# Pairing a minibinder with a bacterial thiamine-binding domain

The surface covered here is an exposed β-strand and the helix beside it, on a bacterial protein containing a thiamine-binding protein domain. The strand offers backbone hydrogen bonds, while the helix presents both hydrophobic and charged side chains. All structures and effects on binding come from calculation, without measurement, and may be mistaken.

Target sequence: MKMIIELSVIPIGAGTSLSEYVADVMRVIESSGLKYESHSMGTNIECGWDDVTPLVRKCHEALRAKGVERISTTVRISERTDKPYTMEGKMKSLGEKLNIG

Starting binder, 85 residues: NDNELEIEINLDADANAEADDDDDDDDANSIRVSVDKDDPARLERLRKVVRFFSDMLEEQAPYLSEETRERAKDRMLKALRKVLQ

In silico complex, binder last:
Amino acid sequence: MKMIIELSVIPIGAGTSLSEYVADVMRVIESSGLKYESHSMGTNIECGWDDVTPLVRKCHEALRAKGVERISTTVRISERTDKPYTMEGKMKSLGEKLNIG
Amino acid sequence: NDNELEIEINLDADANAEADDDDDDDDANSIRVSVDKDDPARLERLRKVVRFFSDMLEEQAPYLSEETRERAKDRMLKALRKVLQ
């Protein structure tokens, strides 16, 4: 996986059906097979560039199939370098550079 | 810290910021792109951003008004100009 995105797909005007629509979006994300972690207003997903648009399309299709006419979609993309973004990895690299002898 | 690309694209956010102040134009209809100026692959990353943005607009075109699509394009162009400076 090359990056982490935060995806928020919120139907506008959903009223009392909001929890049902949230479940629909989560079902799409689960079906993608991508690693994800949900939070109160969105989901963090580990994926590649080619994964994002099809995923959003499927989320929208699931909601459109239930008559949702307006959807607010936010995608935040954070792309990491080819090294893991962890403090452990950073400290290990520094240690190797400092070991002279 | 390092070569980090950050993009925020909000489509269908139809909030108008108050339009009377020239403080900053980064209100609710936001397309923001941040690329590390020292990234040796900066232009390639920006090409991916533009391709992703175009793909998103194409997939959502039946559901977006022409005005919304034009506004999104203008904001992406503004974001690209800021990054390319």

The binder's first strand pairs with the target from T73 to E79. Its first helix lies along the target's helix, with binder F52 against target W49, V52, V75 and I77. Each variant is built on the best design so far and compared with it.

## The strand's far end and the neighboring loops

Q: Binder A13, in the first strand, has no steady contact with the target. What does A13->V do?

A: Computed binding goes up, and the mutation is kept. V13 forms a backbone hydrogen bond with target I71, and binder A15 now bonds to and rests against target E69. Binder D14 loses its salt bridge to target R70, and binder Q60 leaves target H60. Valine's branched side chain suits β-strands, so it may hold this stretch extended and lengthen the pairing.

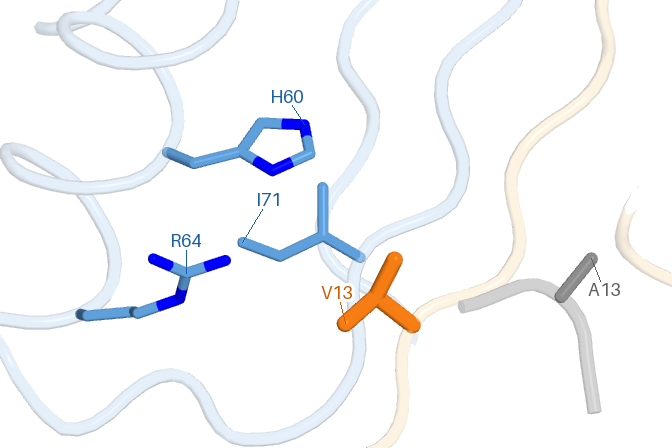
A13->V near target H60, R64 and I71, with the old side chain in gray, the new one in orange and target residues in blue. Only one of the repeated predictions is pictured each time, with dashes for its possible hydrogen bonds; the discussion ignores those that don't recur across predictions.

Q: Binder Y63, in a loop after the helix, leans on target R64. How does Y63->F fare?

A: It scores far below the best design so far. F63 still meets target R64, while binder F52 loses target I77 and binder E8 gains target T74. The only chemical difference is the missing hydroxyl, and these contacts do not clearly explain so large a drop.

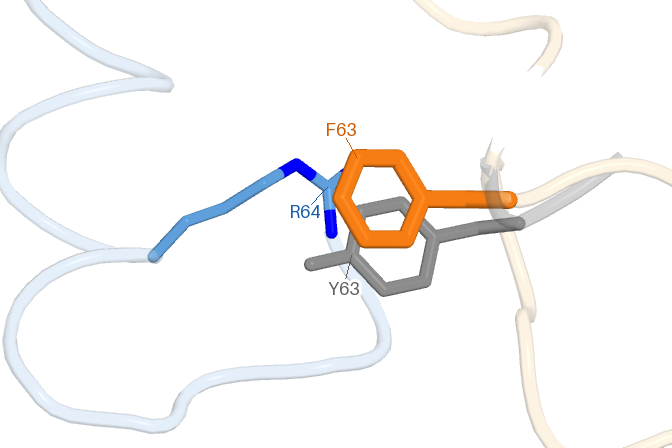
Y63->F beside target R64, with the old binder laid onto the new pose.

Q: Binder D12, on the strand, forms a salt bridge with target R70. What happens when D12->R reverses its charge?

A: The calculation favors the variant, which becomes the best design so far. The salt bridge is gone and R12 sits near the like charge of target R70, but it now lies against target I12. Arginine's long hydrocarbon stem can cover a hydrophobic side chain, which may outweigh the repulsion.

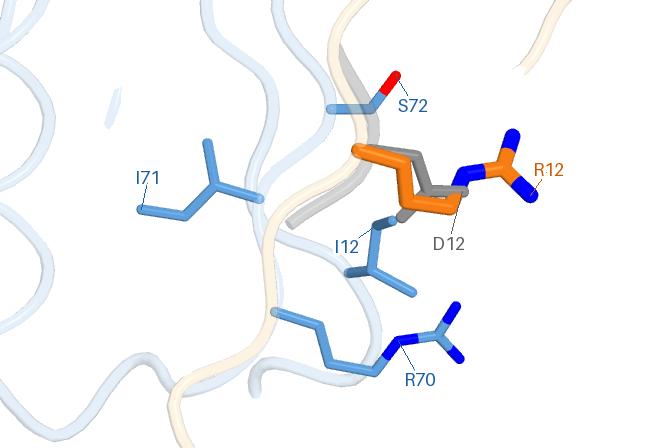
D12->R among target I12, R70, I71 and S72.

Q: What about A15->E, in the binder loop just past the strand?

A: Computed binding falls sharply. A15 touches target E69 and shares a backbone hydrogen bond with it, whereas E15 holds no steady contact. Repulsion between the glutamates is a plausible cause.

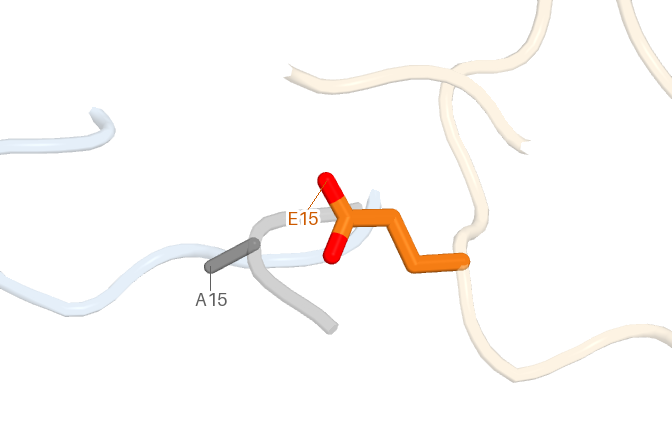
A15->E, with no target residue close enough to be drawn.

## Along the strand and around the rim

Q: Binder L5 lies near the start of the strand, and D23 is in a loop with no steady target contact. What follows from L5->K/D23->Y?

A: The pair is strongly disfavored by the calculation. L5 rests on target W49 and bonds to the backbone of target E79, but K5 merely grazes E79. Binder I7 also loses target I77, though binder M56 gains target V56. Y23 makes no steady contact. Placing a charge at a hydrophobic site is the likelier cause, but the mutations are not tested separately.

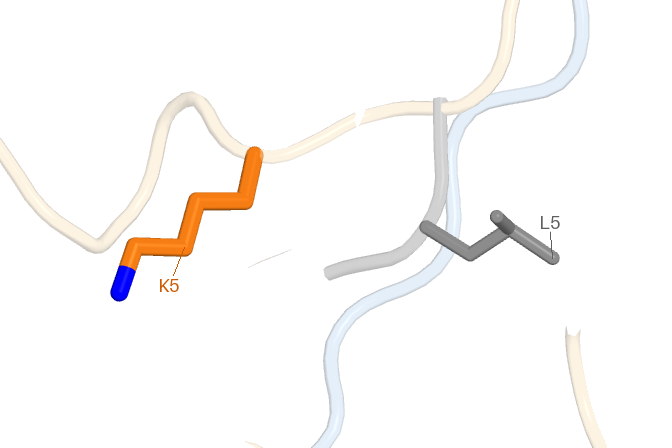
L5->K, with no target residue near enough to show.

Q: Does D55->S, in the binder's helix, make a difference?

A: The variant scores about level and is not kept. Neither aspartate nor serine holds a steady contact with the target, so this charge seems to contribute little.

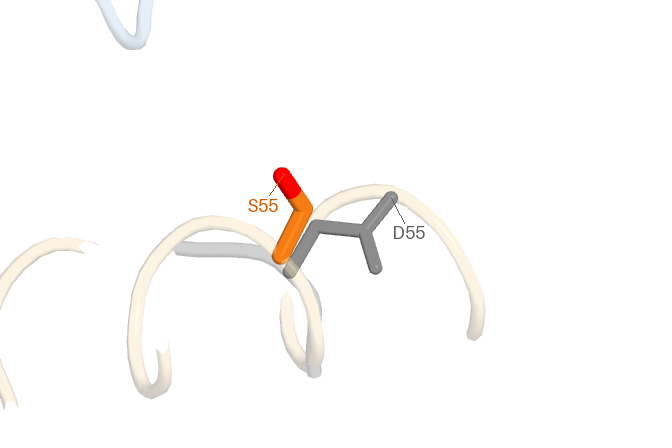
D55->S, with no target residue within drawing range.

Q: How does V13->Q/D39->Q fare, changing the binder's strand and a loop near target T81?

A: It scores far lower. Q13 keeps the backbone bond to target I71 and adds hydrogen bonds to target H60 and R64, but gives up valine's packing against I71. Q39 brushes target E79 instead of T81. The binder shifts, with its L5 leaving target W49 and its E8 losing the salt bridge to target R76. New hydrogen bonds evidently guarantee nothing, and either mutation could be responsible.

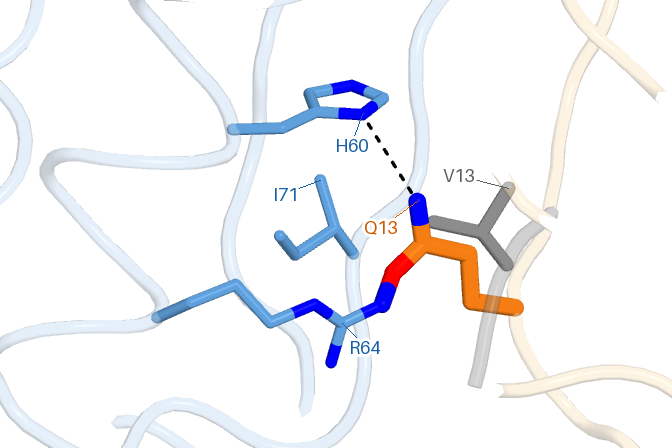
V13->Q near target H60, R64 and I71.

Q: What comes of L11->K/Y63->D, which puts charges in the binder's strand and in the loop after its helix?

A: Computed binding drops steeply, and the binder can no longer be placed with confidence. Beforehand, L11 bonds to the backbone of target T73 and Y63 rests on target R64. Charges may be poorly tolerated in place of these largely hydrophobic side chains, but neither the new contacts nor each mutation's share can be judged.

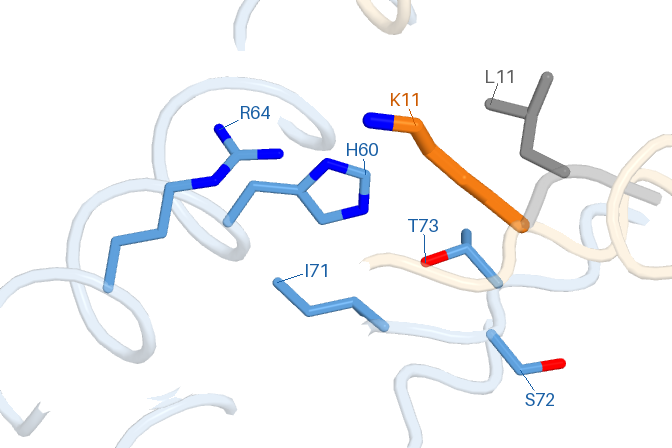
L11->K laid onto the earlier design's pose, near target H60, R64 and T73.

Q: And V13->L/D39->P, with a larger hydrophobic residue in the binder's strand and a proline in its loop?

A: The calculation heavily disfavors this pair. L13 keeps the backbone bond to target I71, but its side chain meets target H60 instead. P39 has no steady contact. Binder L5, I7 and E8 lose their packing with target W49, I77 and R76, respectively, although binder E6 gains a salt bridge to R76. With position 39 changed too, leucine cannot be singled out.

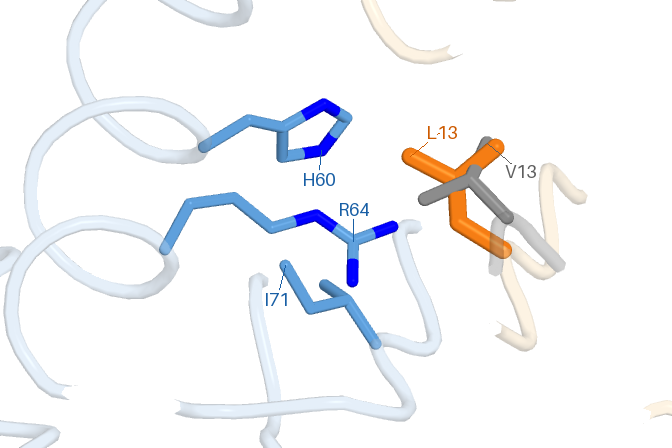
V13->L beside target H60, R64 and I71.

Q: What does an aromatic ring do in the binder's strand, with L11->F alone?

A: Computed binding goes down. F11 retains the backbone bond to target T73, and binder M56 gains contact with target V56. No lost contact accounts for the decline, so the ring may simply fit the local space less well than leucine.

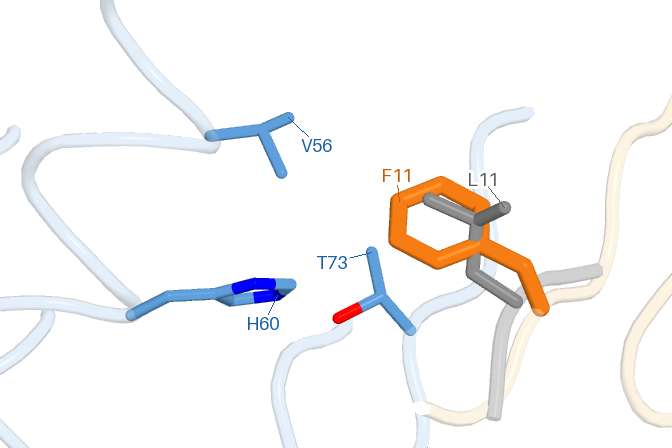
L11->F near target V56, H60 and T73.

Q: Binder D39 only skims target T81. How much does D39->N matter?

A: A great deal, as it scores far below the best design so far. N39 skims T81 too, but the binder's helix contacts rearrange. Its F52 loses target W49 and I77, and its E59 loses target T53, while its V49, F52 and M56 gain target W49, T53 and V56, respectively. Aspartate may help position the helix, although the contacts do not show how. Losing D39 could therefore also explain the earlier pairs involving position 13.

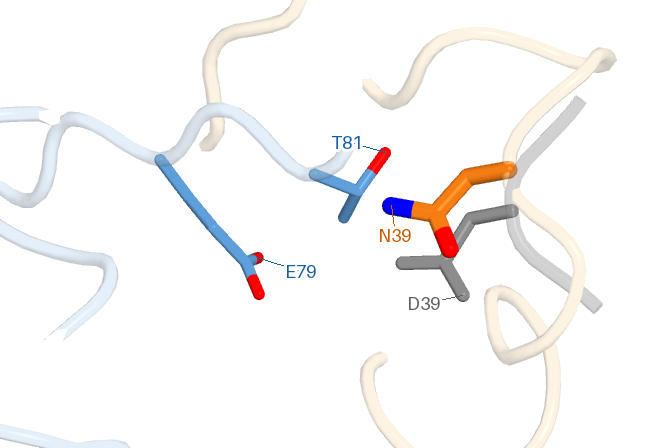
D39->N near target E79 and T81, with the old binder laid onto the new pose.

Q: How does a flexible hydrophobic side chain fare in the binder's strand, with L11->M?

A: It is disfavored by the calculation. The backbone bond to target T73 survives, and binder R45 and M56 gain contacts with target T81 and V56. The contacts again leave the decline unexplained. Since phenylalanine also scores lower, leucine's particular shape seems to matter.

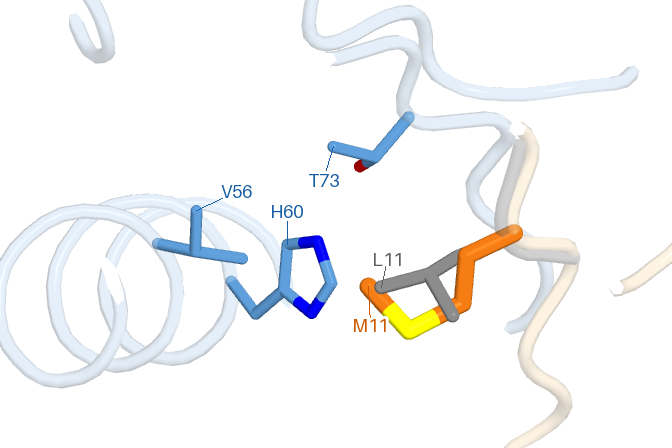
L11->M near target V56, H60 and T73.

## The hydrophobic patch and its borders

Q: Binder F52 reaches from the helix to target W49, V52 and I77. What does F52->M change?

A: Computed binding hardly moves, and F52 stays. M52 covers the same residues and adds a hydrogen bond, involving backbone, with target T53. Binder V49 also meets target W49, and binder Q60 bonds to target R64. The site appears to accept a large hydrophobic side chain with or without a ring.

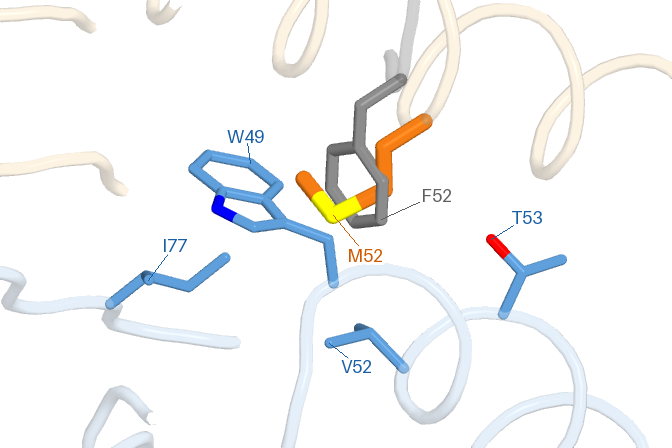
F52->M among target W49, V52, T53 and I77.

Q: Binder I7 faces the same patch from the strand. What is the effect of I7->L?

A: The two score about the same, so the mutation is not carried forward. Like isoleucine, L7 touches target W49 and I77 and keeps the backbone bond to I77. Moving the branch point seems to matter little here.

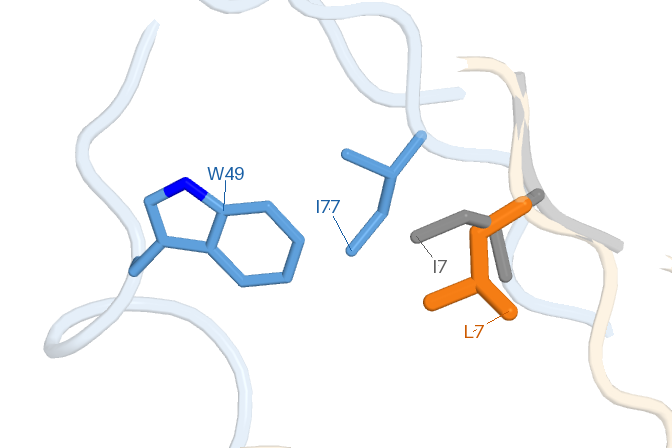
I7->L against target W49 and I77.

Q: What about I7->V/A41->H, which shortens that side chain and changes a binder loop?

A: The pair scores above the best design so far, and both mutations are kept. V7 lets go of target W49 but retains its packing and backbone bond with target I77. Binder I9, V49 and M56 gain contacts with target V75, W49 and V56, respectively. Position 41 has no steady contact before or after. A smaller residue at 7 may let its neighbors settle closer, but an indirect contribution from H41 cannot be excluded.

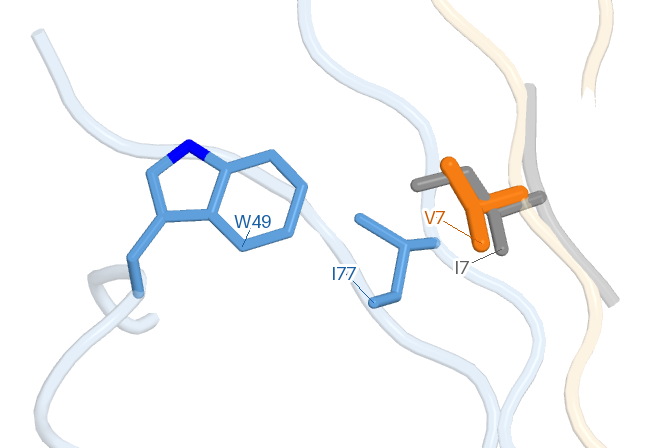
I7->V beside target W49 and I77.

Q: In this updated design, binder D39 has no steady target contact. How does D39->N fare now?

A: Computed binding goes down. N39 brushes target T81, while binder I9 loses target V75, binder N16 loses its hydrogen bond to target E69, and binder R45 loses its bond to the backbone of target E79. These scattered losses again suggest an indirect role for the aspartate.

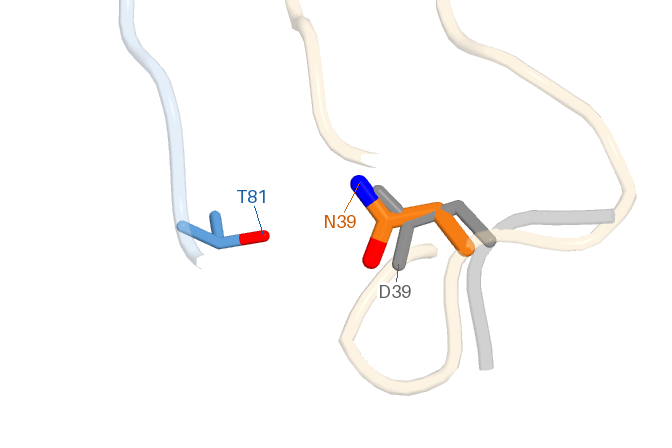
D39->N near target T81.

Q: Binder N10, in mid-strand, hydrogen-bonds to target T74. What does N10->V do?

A: The calculation shows no real preference, and N10 remains. V10 gives up the bond and only lightly touches target T73 and T74. Either that bond is worth little, or valine's preference for strands makes up for it.

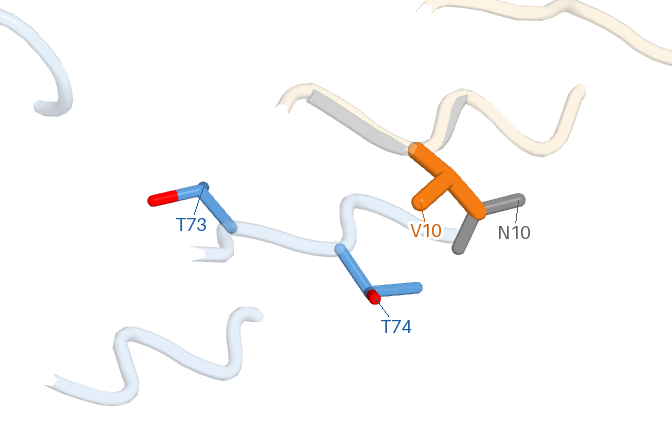
N10->V next to target T73 and T74.

Q: Binder M56 lies in the helix against target T53 and V56. How does M56->L compare?

A: It scores about even and is not kept. L56 touches the same target residues, although binder I9 loses target V75. Either hydrophobic side chain seems able to cover this part of the target's helix.

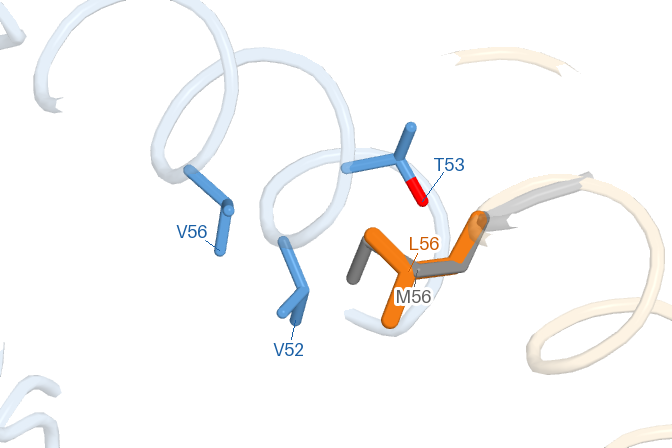
M56->L near target V52, T53 and V56.

## What the target wants from a binder

The best design overall carries I7->V/D12->R/A13->V/A41->H. It scores far above the starting binder, and its predicted interface is confident.

Final sequence: NDNELEVEINLRVDANAEADDDDDDDDANSIRVSVDKDDPHRLERLRKVVRFFSDMLEEQAPYLSEETRERAKDRMLKALRKVLQ

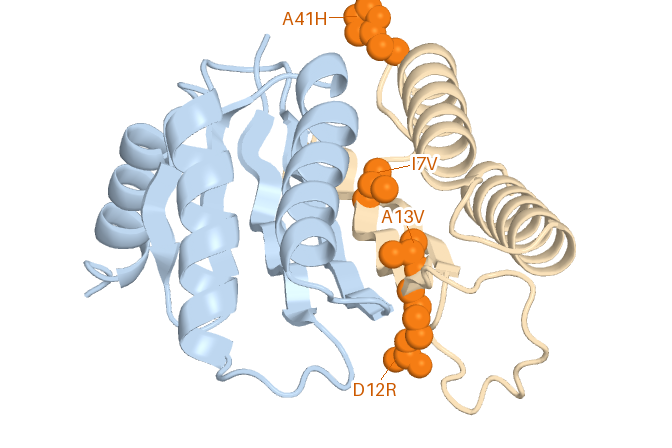
The final complex, with the target in pale blue, the binder in pale orange and side chains that differ from the start as orange spheres.

The predictions favor a long strand pairing, in which binder positions 5, 7, 9, 11, 13 and 15 bond to the backbone of target E79, I77, V75, T73, I71 and E69. They prefer valine to alanine at 13, leucine to phenylalanine or methionine at 11, and alanine to glutamate at 15. At 12, arginine lying against target I12 beats a salt-bridging aspartate.

The target's patch of W49, V52, V56, V75 and I77 is met by hydrophobic binder side chains at 5, 7, 9, 49, 52 and 56. The calculation allows some freedom here, accepting phenylalanine or methionine at 52 and methionine or leucine at 56. Isoleucine and leucine are comparable at 7, and valine is favored when paired with H41. Around the patch, binder E8, D14, R45, R51 and E59 form modelled salt bridges with target R76, R70, E79, D50 and R57, though their individual worth is untested.

The predictions also favor keeping binder Y63 against target R64, and keeping binder D39 despite its lack of steady contact. They argue against an acidic residue facing target E69 and, less certainly because those mutations come in pairs, against lysine at binder positions 5 or 11.